Interface mutations in an antibody Fv designed against UPF0122 protein GXX14_00660

Target, UPF0122 protein GXX14_00660 from Eubacteriales (possibly a single domain): MENVLKISLLLDFYSQFMTERQYSILDMHYNNDYSLGEIAEYLNISRQGVYDNIKKGKALLNTLEEKLGLAKKYLEQKQKLENILEILNSLNVEKMDAADREKVKHVENEVKSLIDNL

Starting Fv: VH: EVQLVQSGAEVKKPGSSVKVSCKASGYTFYRGAMHWVRQAPGQGLEWIGEINPYAGVAKYNQKFKDRATLTVDKSTSTAYMELSSLRSEDTAVYYCARIWRRYLKGGFDVWGQGTLVTVSS VL: DIQMTQSPSSVSASVGDRVTITCKASQSIDNYLAWYQQKPGKSPKLLIYKASNLQSGVPSRFSDSGSGTDFTLTISSLQPEDFATYFCQQALSTPYTFGGGTKVEIK

Backbone model:
Amino acid sequence: MENVLKISLLLDFYSQFMTERQYSILDMHYNNDYSLGEIAEYLNISRQGVYDNIKKGKALLNTLEEKLGLAKKYLEQKQKLENILEILNSLNVEKMDAADREKVKHVENEVKSLIDNL
Amino acid sequence: EVQLVQSGAEVKKPGSSVKVSCKASGYTFYRGAMHWVRQAPGQGLEWIGEINPYAGVAKYNQKFKDRATLTVDKSTSTAYMELSSLRSEDTAVYYCARIWRRYLKGGFDVWGQGTLVTVSS
Amino acid sequence: DIQMTQSPSSVSASVGDRVTITCKASQSIDNYLAWYQQKPGKSPKLLIYKASNLQSGVPSRFSDSGSGTDFTLTISSLQPEDFATYFCQQALSTPYTFGGGTKVEIK
């Protein structure tokens, strides 16, 4: 997992640790496709100032992910739970008695709940 | 608890304007764009636009670009949608809504209660 | 603009029935598809996001299948509280667009 995670993904986890300015500039650029020039015009600051804010905001996000690993952990846990769901969906529940079918359904619902609460 | 509370119903004449408010609470107002969606009686949903609460910059559905104005008031955590040159077909319930975790989810998870705007002569 | 075509426009069903609703996008939206439930006089309620993910608090009898352009919402065993209108929405690009709705009525 040495790849740079998408900034949009990191914003989902770490926006509350950013200033309003840092968050808004990154959100405009990465989530709404504003160019640096457009952001500079709207905020009435230089294009270099926008670039510097983006650079600092990205560095902050990367540092937070390095220390906390929330995005990486989410992706890893989601993948494991989805693999469990795939295994559960491969079971032939039609050959089970009613009690075992209910148990399998219960486990499936618990796994779905875990994914939803990640 | 995250809430979006909108202003009350309005009755308007054709050619006039309406301004609907949406007060946000339970989250940091700057942590995501505010969206506006309308629904004519018995009809589907139609996205009007979104506004960045920090910059005050809006994007509009082309259909509404010349008549809709989205604004924010940071001090009260309130978003506004103004629609001018009203016509009878603008009769609808107007909603504000937000997206939690834009990349991971992308759906509107919180909606205001809706504001009925009736346009009649 | 991406058009969303939803069918059927209404369905009559009994409690316990399996109900399916289809939604077709005019171009690929990958998995950027959301489903909403709306009861009379109420705001839409998010059921499913990114095509296959169930929103917190939504019963597991709701599910989605599909990707790209063709999506299906399934209610595996209809309950009395499920009588409502359902909408799909593409969340890929602005302007965000919605299907025309499917009213699920008691038979």

The modelled site was largely helical. Heavy-chain CDR-H3 lay over target L9, D12, F13 and Y74, while CDR-H1 and CDR-H2 covered a surface that included target E20, S24, M28 and L43. The light chain reached target N109 and D116. Residues are numbered sequentially along each chain. All structures were predicted, and each mutation's effect was inferred from those predictions rather than measured. Each mutant was made from, and compared with, the baseline, meaning the best design up to that point.

Heavy-chain R101S+Y103F was disfavored by the calculation. The arginine had rested against target D12 and hydrogen-bonded to the backbone of target L118, whereas serine bonded only to D12. Phenylalanine kept the tyrosine's contacts with target S8, L9 and D12 but exchanged K6 for L5. This mutant could not separate the effects of the two mutations.

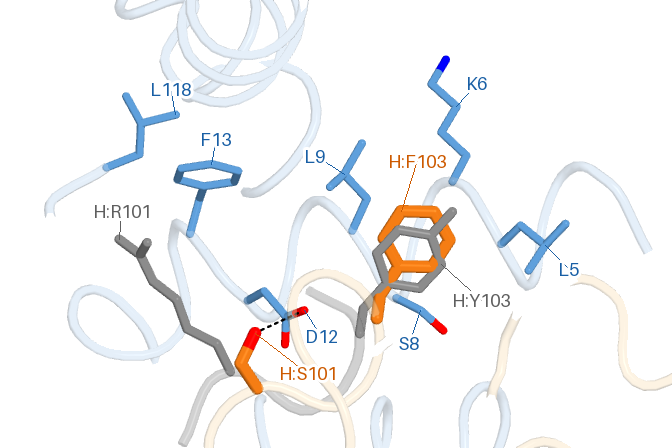
Heavy-chain R101S+Y103F, with old side chains in gray, new ones in orange, and target residues including S8, L9, D12 and L118 in blue. In every panel, a dashed line is a polar contact in that particular model; the discussion ignores those that don't recur across predictions.

Heavy-chain W100F left predicted binding essentially unchanged and was not retained. Neither aromatic residue at this CDR-H3 position made a consistent contact with the target.

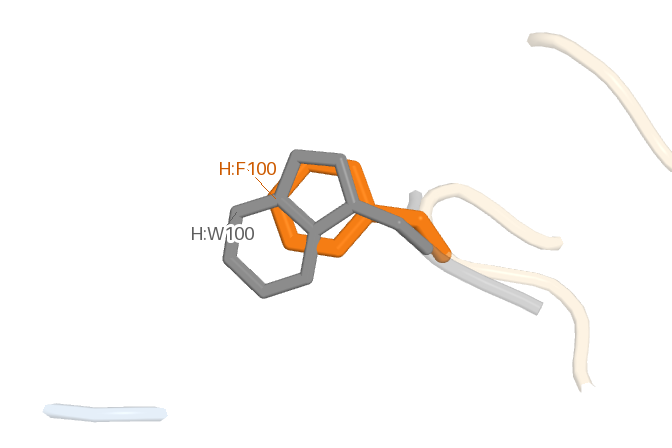
Heavy-chain W100F, with no target residue near enough to be drawn.

Heavy-chain R101G gave a predicted loss. Glycine only grazed target D12, and the hydrogen bond to target L118 disappeared. A new contact between light-chain L54 and target D116 apparently did not make up for removing the long arginine side chain.

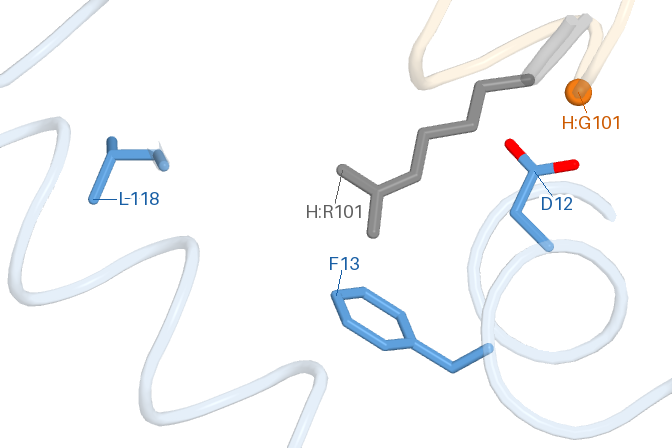
Heavy-chain R101G beside target D12, F13 and L118.

Heavy-chain L104G was computed to be unfavorable. This CDR-H3 leucine had nestled among target L9, D12, F13 and Y74, with its backbone hydrogen-bonded to D12. The mutant could not be placed reliably on the target, so its contacts were unknown, although glycine would be expected to leave this mostly hydrophobic patch uncovered.

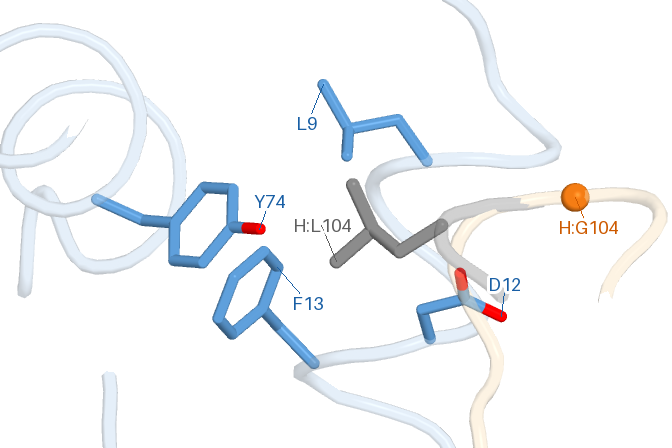
Heavy-chain L104G superimposed on the baseline pose, with target L9, D12, F13 and Y74.

With heavy-chain L104F, predicted binding was weaker. Phenylalanine retained only the contact with target Y74, and heavy-chain R101 no longer lay against target D12. Gains elsewhere included a salt bridge from heavy-chain R102 to target D27. Hydrophobicity alone seemed insufficient, perhaps because a flat ring could not fit where the branched leucine had.

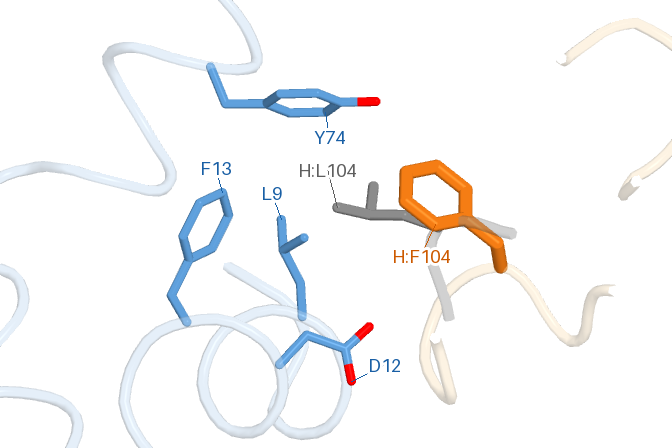
Heavy-chain L104F with target L9, D12, F13 and Y74.

Light-chain Y32F was favored by the calculation and entered the baseline. The mutation removed a hydroxyl group from CDR-L1. Neither residue engaged the target consistently, so the contacts did not explain the gain.

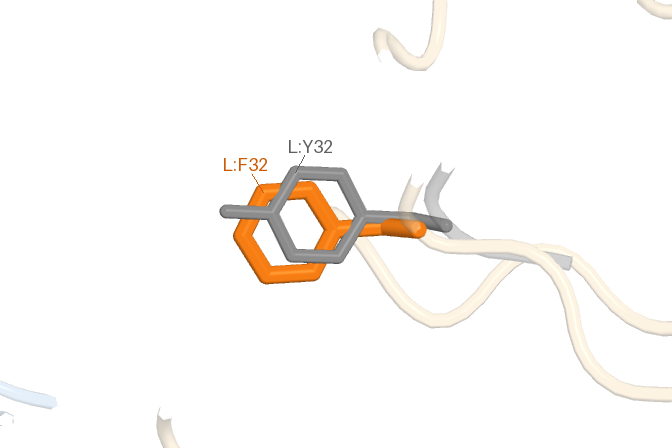
Light-chain Y32F, with no target residue close enough to appear.

Heavy-chain G32R was predicted to impair binding. In CDR-H1, the glycine had just brushed target Y23, and arginine instead hydrogen-bonded to target S15. Heavy-chain R102 gained a bond to target N32, but heavy-chain N52 lost contact with target M28. Accommodating the large side chain may have cost more than the added bonds returned.

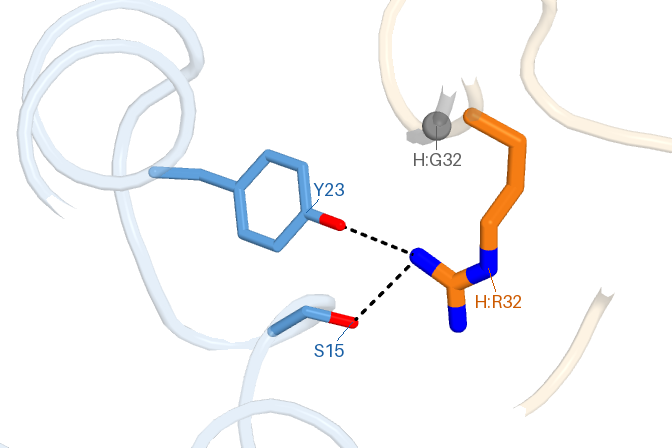
Heavy-chain G32R near target S15 and Y23.

For heavy-chain N52H, the result was a predicted loss. The CDR-H2 asparagine had hydrogen-bonded to target S24 and touched M28. Histidine lay against both and bonded to target D27 instead, while heavy-chain V57 and K59 gained bonds to target Y34 and D33, respectively. These contacts offered no clear reason for the loss.

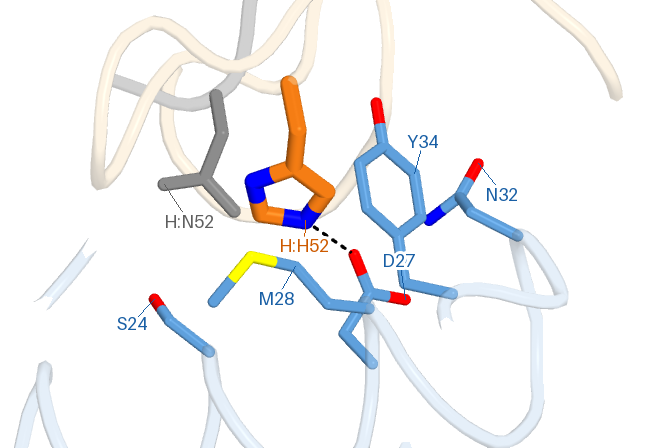
Heavy-chain N52H with target S24, D27, M28, N32 and Y34.

Light-chain S56K was disfavored by the calculation. The backbone at this CDR-L2 position still bonded to target D116, and light-chain N53 gained a bond to target K78. However, heavy-chain K105 lost a salt bridge to target D116, and heavy-chain N52 lost contact with target M28. The added positive charge may have disturbed the pairing around the aspartate.

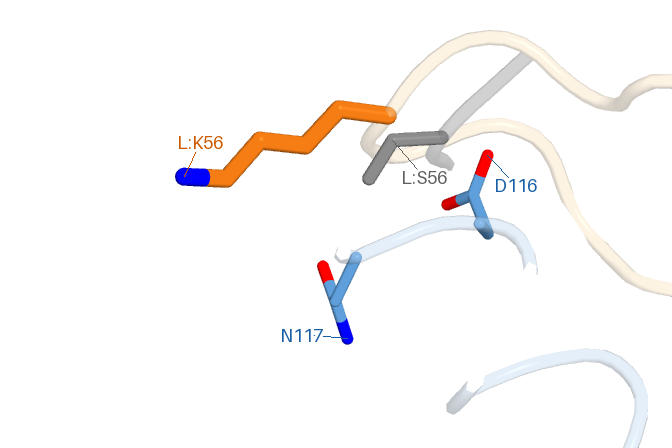
Light-chain S56K beside target D116 and N117.

Heavy-chain R101T weakened predicted binding. Threonine still touched target D12 but did not reach L118, and the salt bridge from heavy-chain K105 to target D116 was lost. Serine, glycine and threonine had all forfeited the bond to target L118, suggesting that arginine's reach mattered.

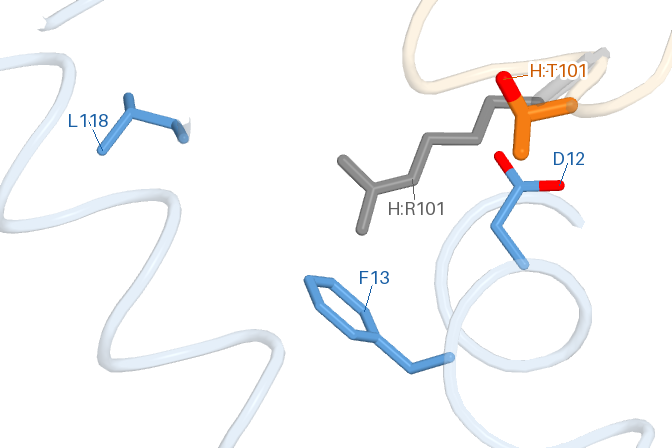
Heavy-chain R101T with target D12, F13 and L118.

Heavy-chain L104I + light-chain T94S produced a predicted gain, and both mutations were carried forward. Isoleucine preserved the leucine's contacts with target L9, D12, F13 and Y74, including the backbone hydrogen bond. Light-chain position 94, in CDR-L3, had no persistent target contact before or after, and heavy-chain N52 lost its bond to target S24. Isoleucine's branching may have suited the patch, but neither mutation was tested alone, so neither could be credited.

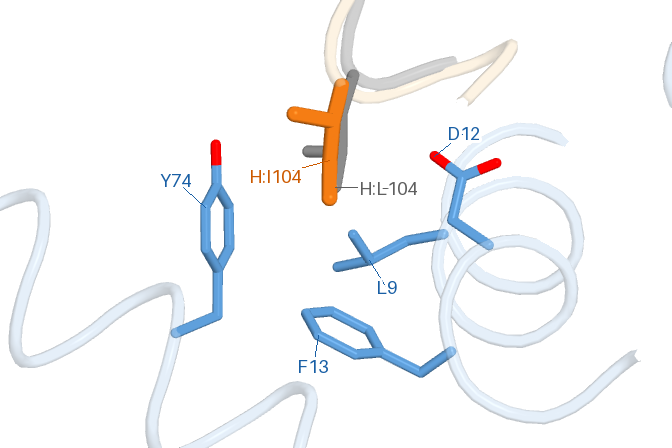
Heavy-chain L104I among target L9, D12, F13 and Y74.

Heavy-chain Y54N was computed to be strongly unfavorable. The CDR-H2 tyrosine had spanned target E20, R21 and S24, whereas asparagine reached only E20. Heavy-chain N52 gained a hydrogen bond to target D27, which was probably a poor substitute for a broad ring lying along the helix.

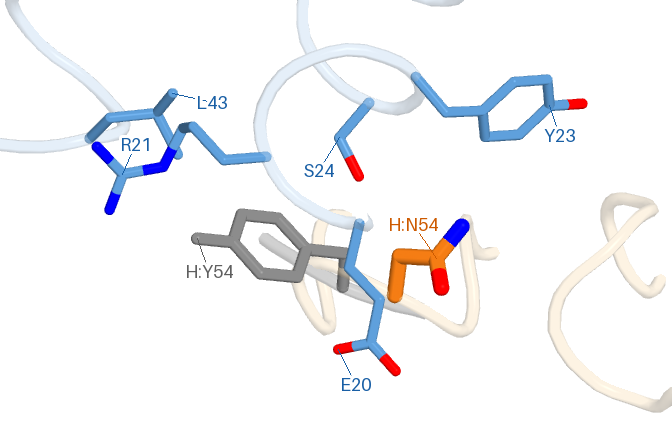
Heavy-chain Y54N with target E20, R21, Y23, S24 and L43.

Heavy-chain A55F was predicted to improve binding and joined the baseline. Alanine at this CDR-H2 position had touched only target M28, while phenylalanine also reached target R21, S24, I25 and L43. Heavy-chain E50 gained contact with target N32, and heavy-chain K74 lost its salt bridge to target E20. Covering more of this largely nonpolar surface probably outweighed the lost charge pair.

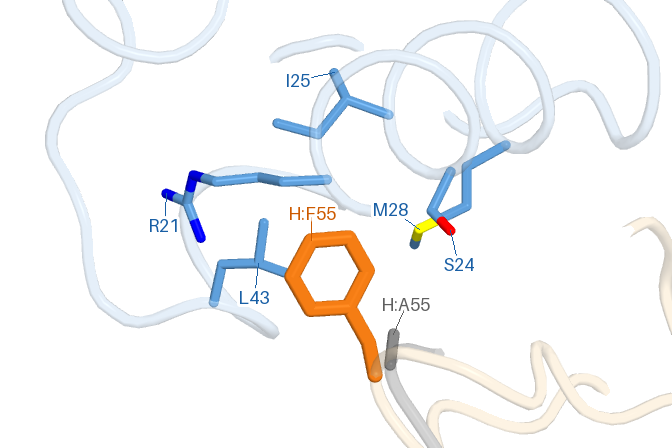
Heavy-chain A55F with target R21, S24, I25, M28 and L43.

With heavy-chain Y103K, predicted binding was much weaker. The tyrosine had lain against target K6, S8 and L9, with its backbone bonded to target D12. Lysine gave up all of these for a salt bridge to target D116. Heavy-chain R102 also left target N31, forming a salt bridge to target D12 and touching F13 and Y74. The ring therefore appeared to help hold CDR-H3 in place.

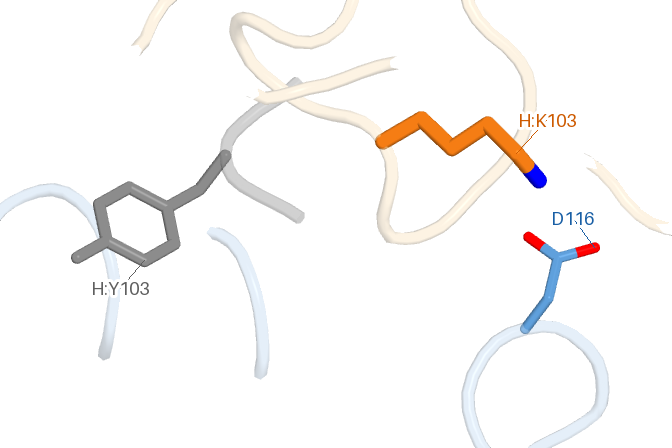
Heavy-chain Y103K and target D116, with the baseline Fv superimposed on the mutant pose.

Heavy-chain Y30P was computed to be roughly neutral, and the baseline was kept. Proline contacted target E20 as the CDR-H1 tyrosine had, while heavy-chain R31 exchanged packing against target S15 for E20. An aromatic side chain seemed unnecessary here.

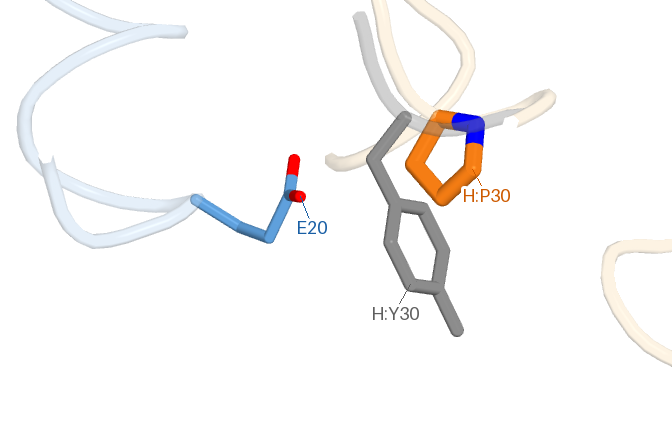
Heavy-chain Y30P beside target E20.

Heavy-chain I104W caused a large predicted loss. The Fv shifted on the target, and tryptophan left the patch formed by target L9, D12, F13 and Y74. It lay instead against target V4, L5 and S8 and bonded to the backbone of target Y30. Heavy-chain R31 rearranged its hydrogen bonds, and heavy-chain R101 lost its bond to target L118. The indole was probably too bulky for the original site, consistent with the phenylalanine result.

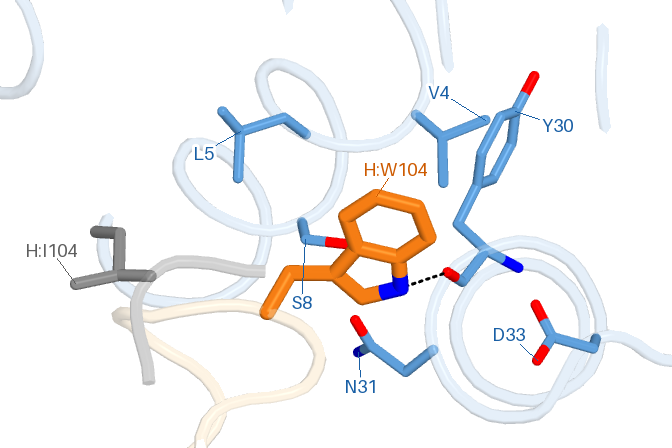
Heavy-chain I104W and target V4, L5, S8 and Y30, with the baseline Fv superimposed on the mutant pose.

The best design combined heavy-chain A55F+L104I with light-chain Y32F+T94S. Its interface was modelled with confidence, and the calculation strongly favored it over the starting Fv.

Final Fv: VH: EVQLVQSGAEVKKPGSSVKVSCKASGYTFYRGAMHWVRQAPGQGLEWIGEINPYFGVAKYNQKFKDRATLTVDKSTSTAYMELSSLRSEDTAVYYCARIWRRYIKGGFDVWGQGTLVTVSS VL: DIQMTQSPSSVSASVGDRVTITCKASQSIDNFLAWYQQKPGKSPKLLIYKASNLQSGVPSRFSDSGSGTDFTLTISSLQPEDFATYFCQQALSSPYTFGGGTKVEIK

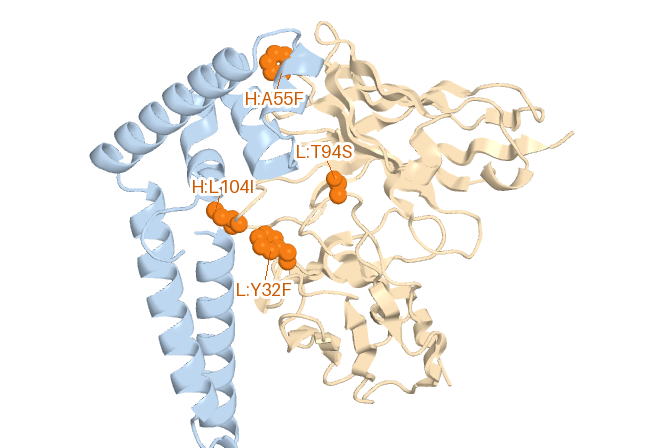
The whole final complex, with the target in pale blue, the Fv in pale orange, and side chains that differ from the start as orange spheres.

Overall, the predictions favored well-fitted packing on two target surfaces. Around target L9, D12, F13 and Y74, they preferred a branched aliphatic residue at heavy-chain 104, tyrosine at heavy-chain 103, and hydrogen bonds from the CDR-H3 backbone to target D12, with heavy-chain R101 extending to target L118. Along target E20 to M28 and nearby L43, they preferred aromatic rings at heavy-chain 54 and 55. Heavy-chain G32, heavy-chain N52 and light-chain S56 each fared better than the one larger replacement tried, and light-chain F32 was favored without a clear structural reason.

The changes to avoid, by these predictions, were shortening heavy-chain R101, placing glycine or an aromatic residue at heavy-chain 104, and trading the ring of heavy-chain Y54 or Y103 for a polar or charged side chain. A new hydrogen bond or salt bridge was not by itself a sign of stronger predicted binding, particularly when existing packing was lost.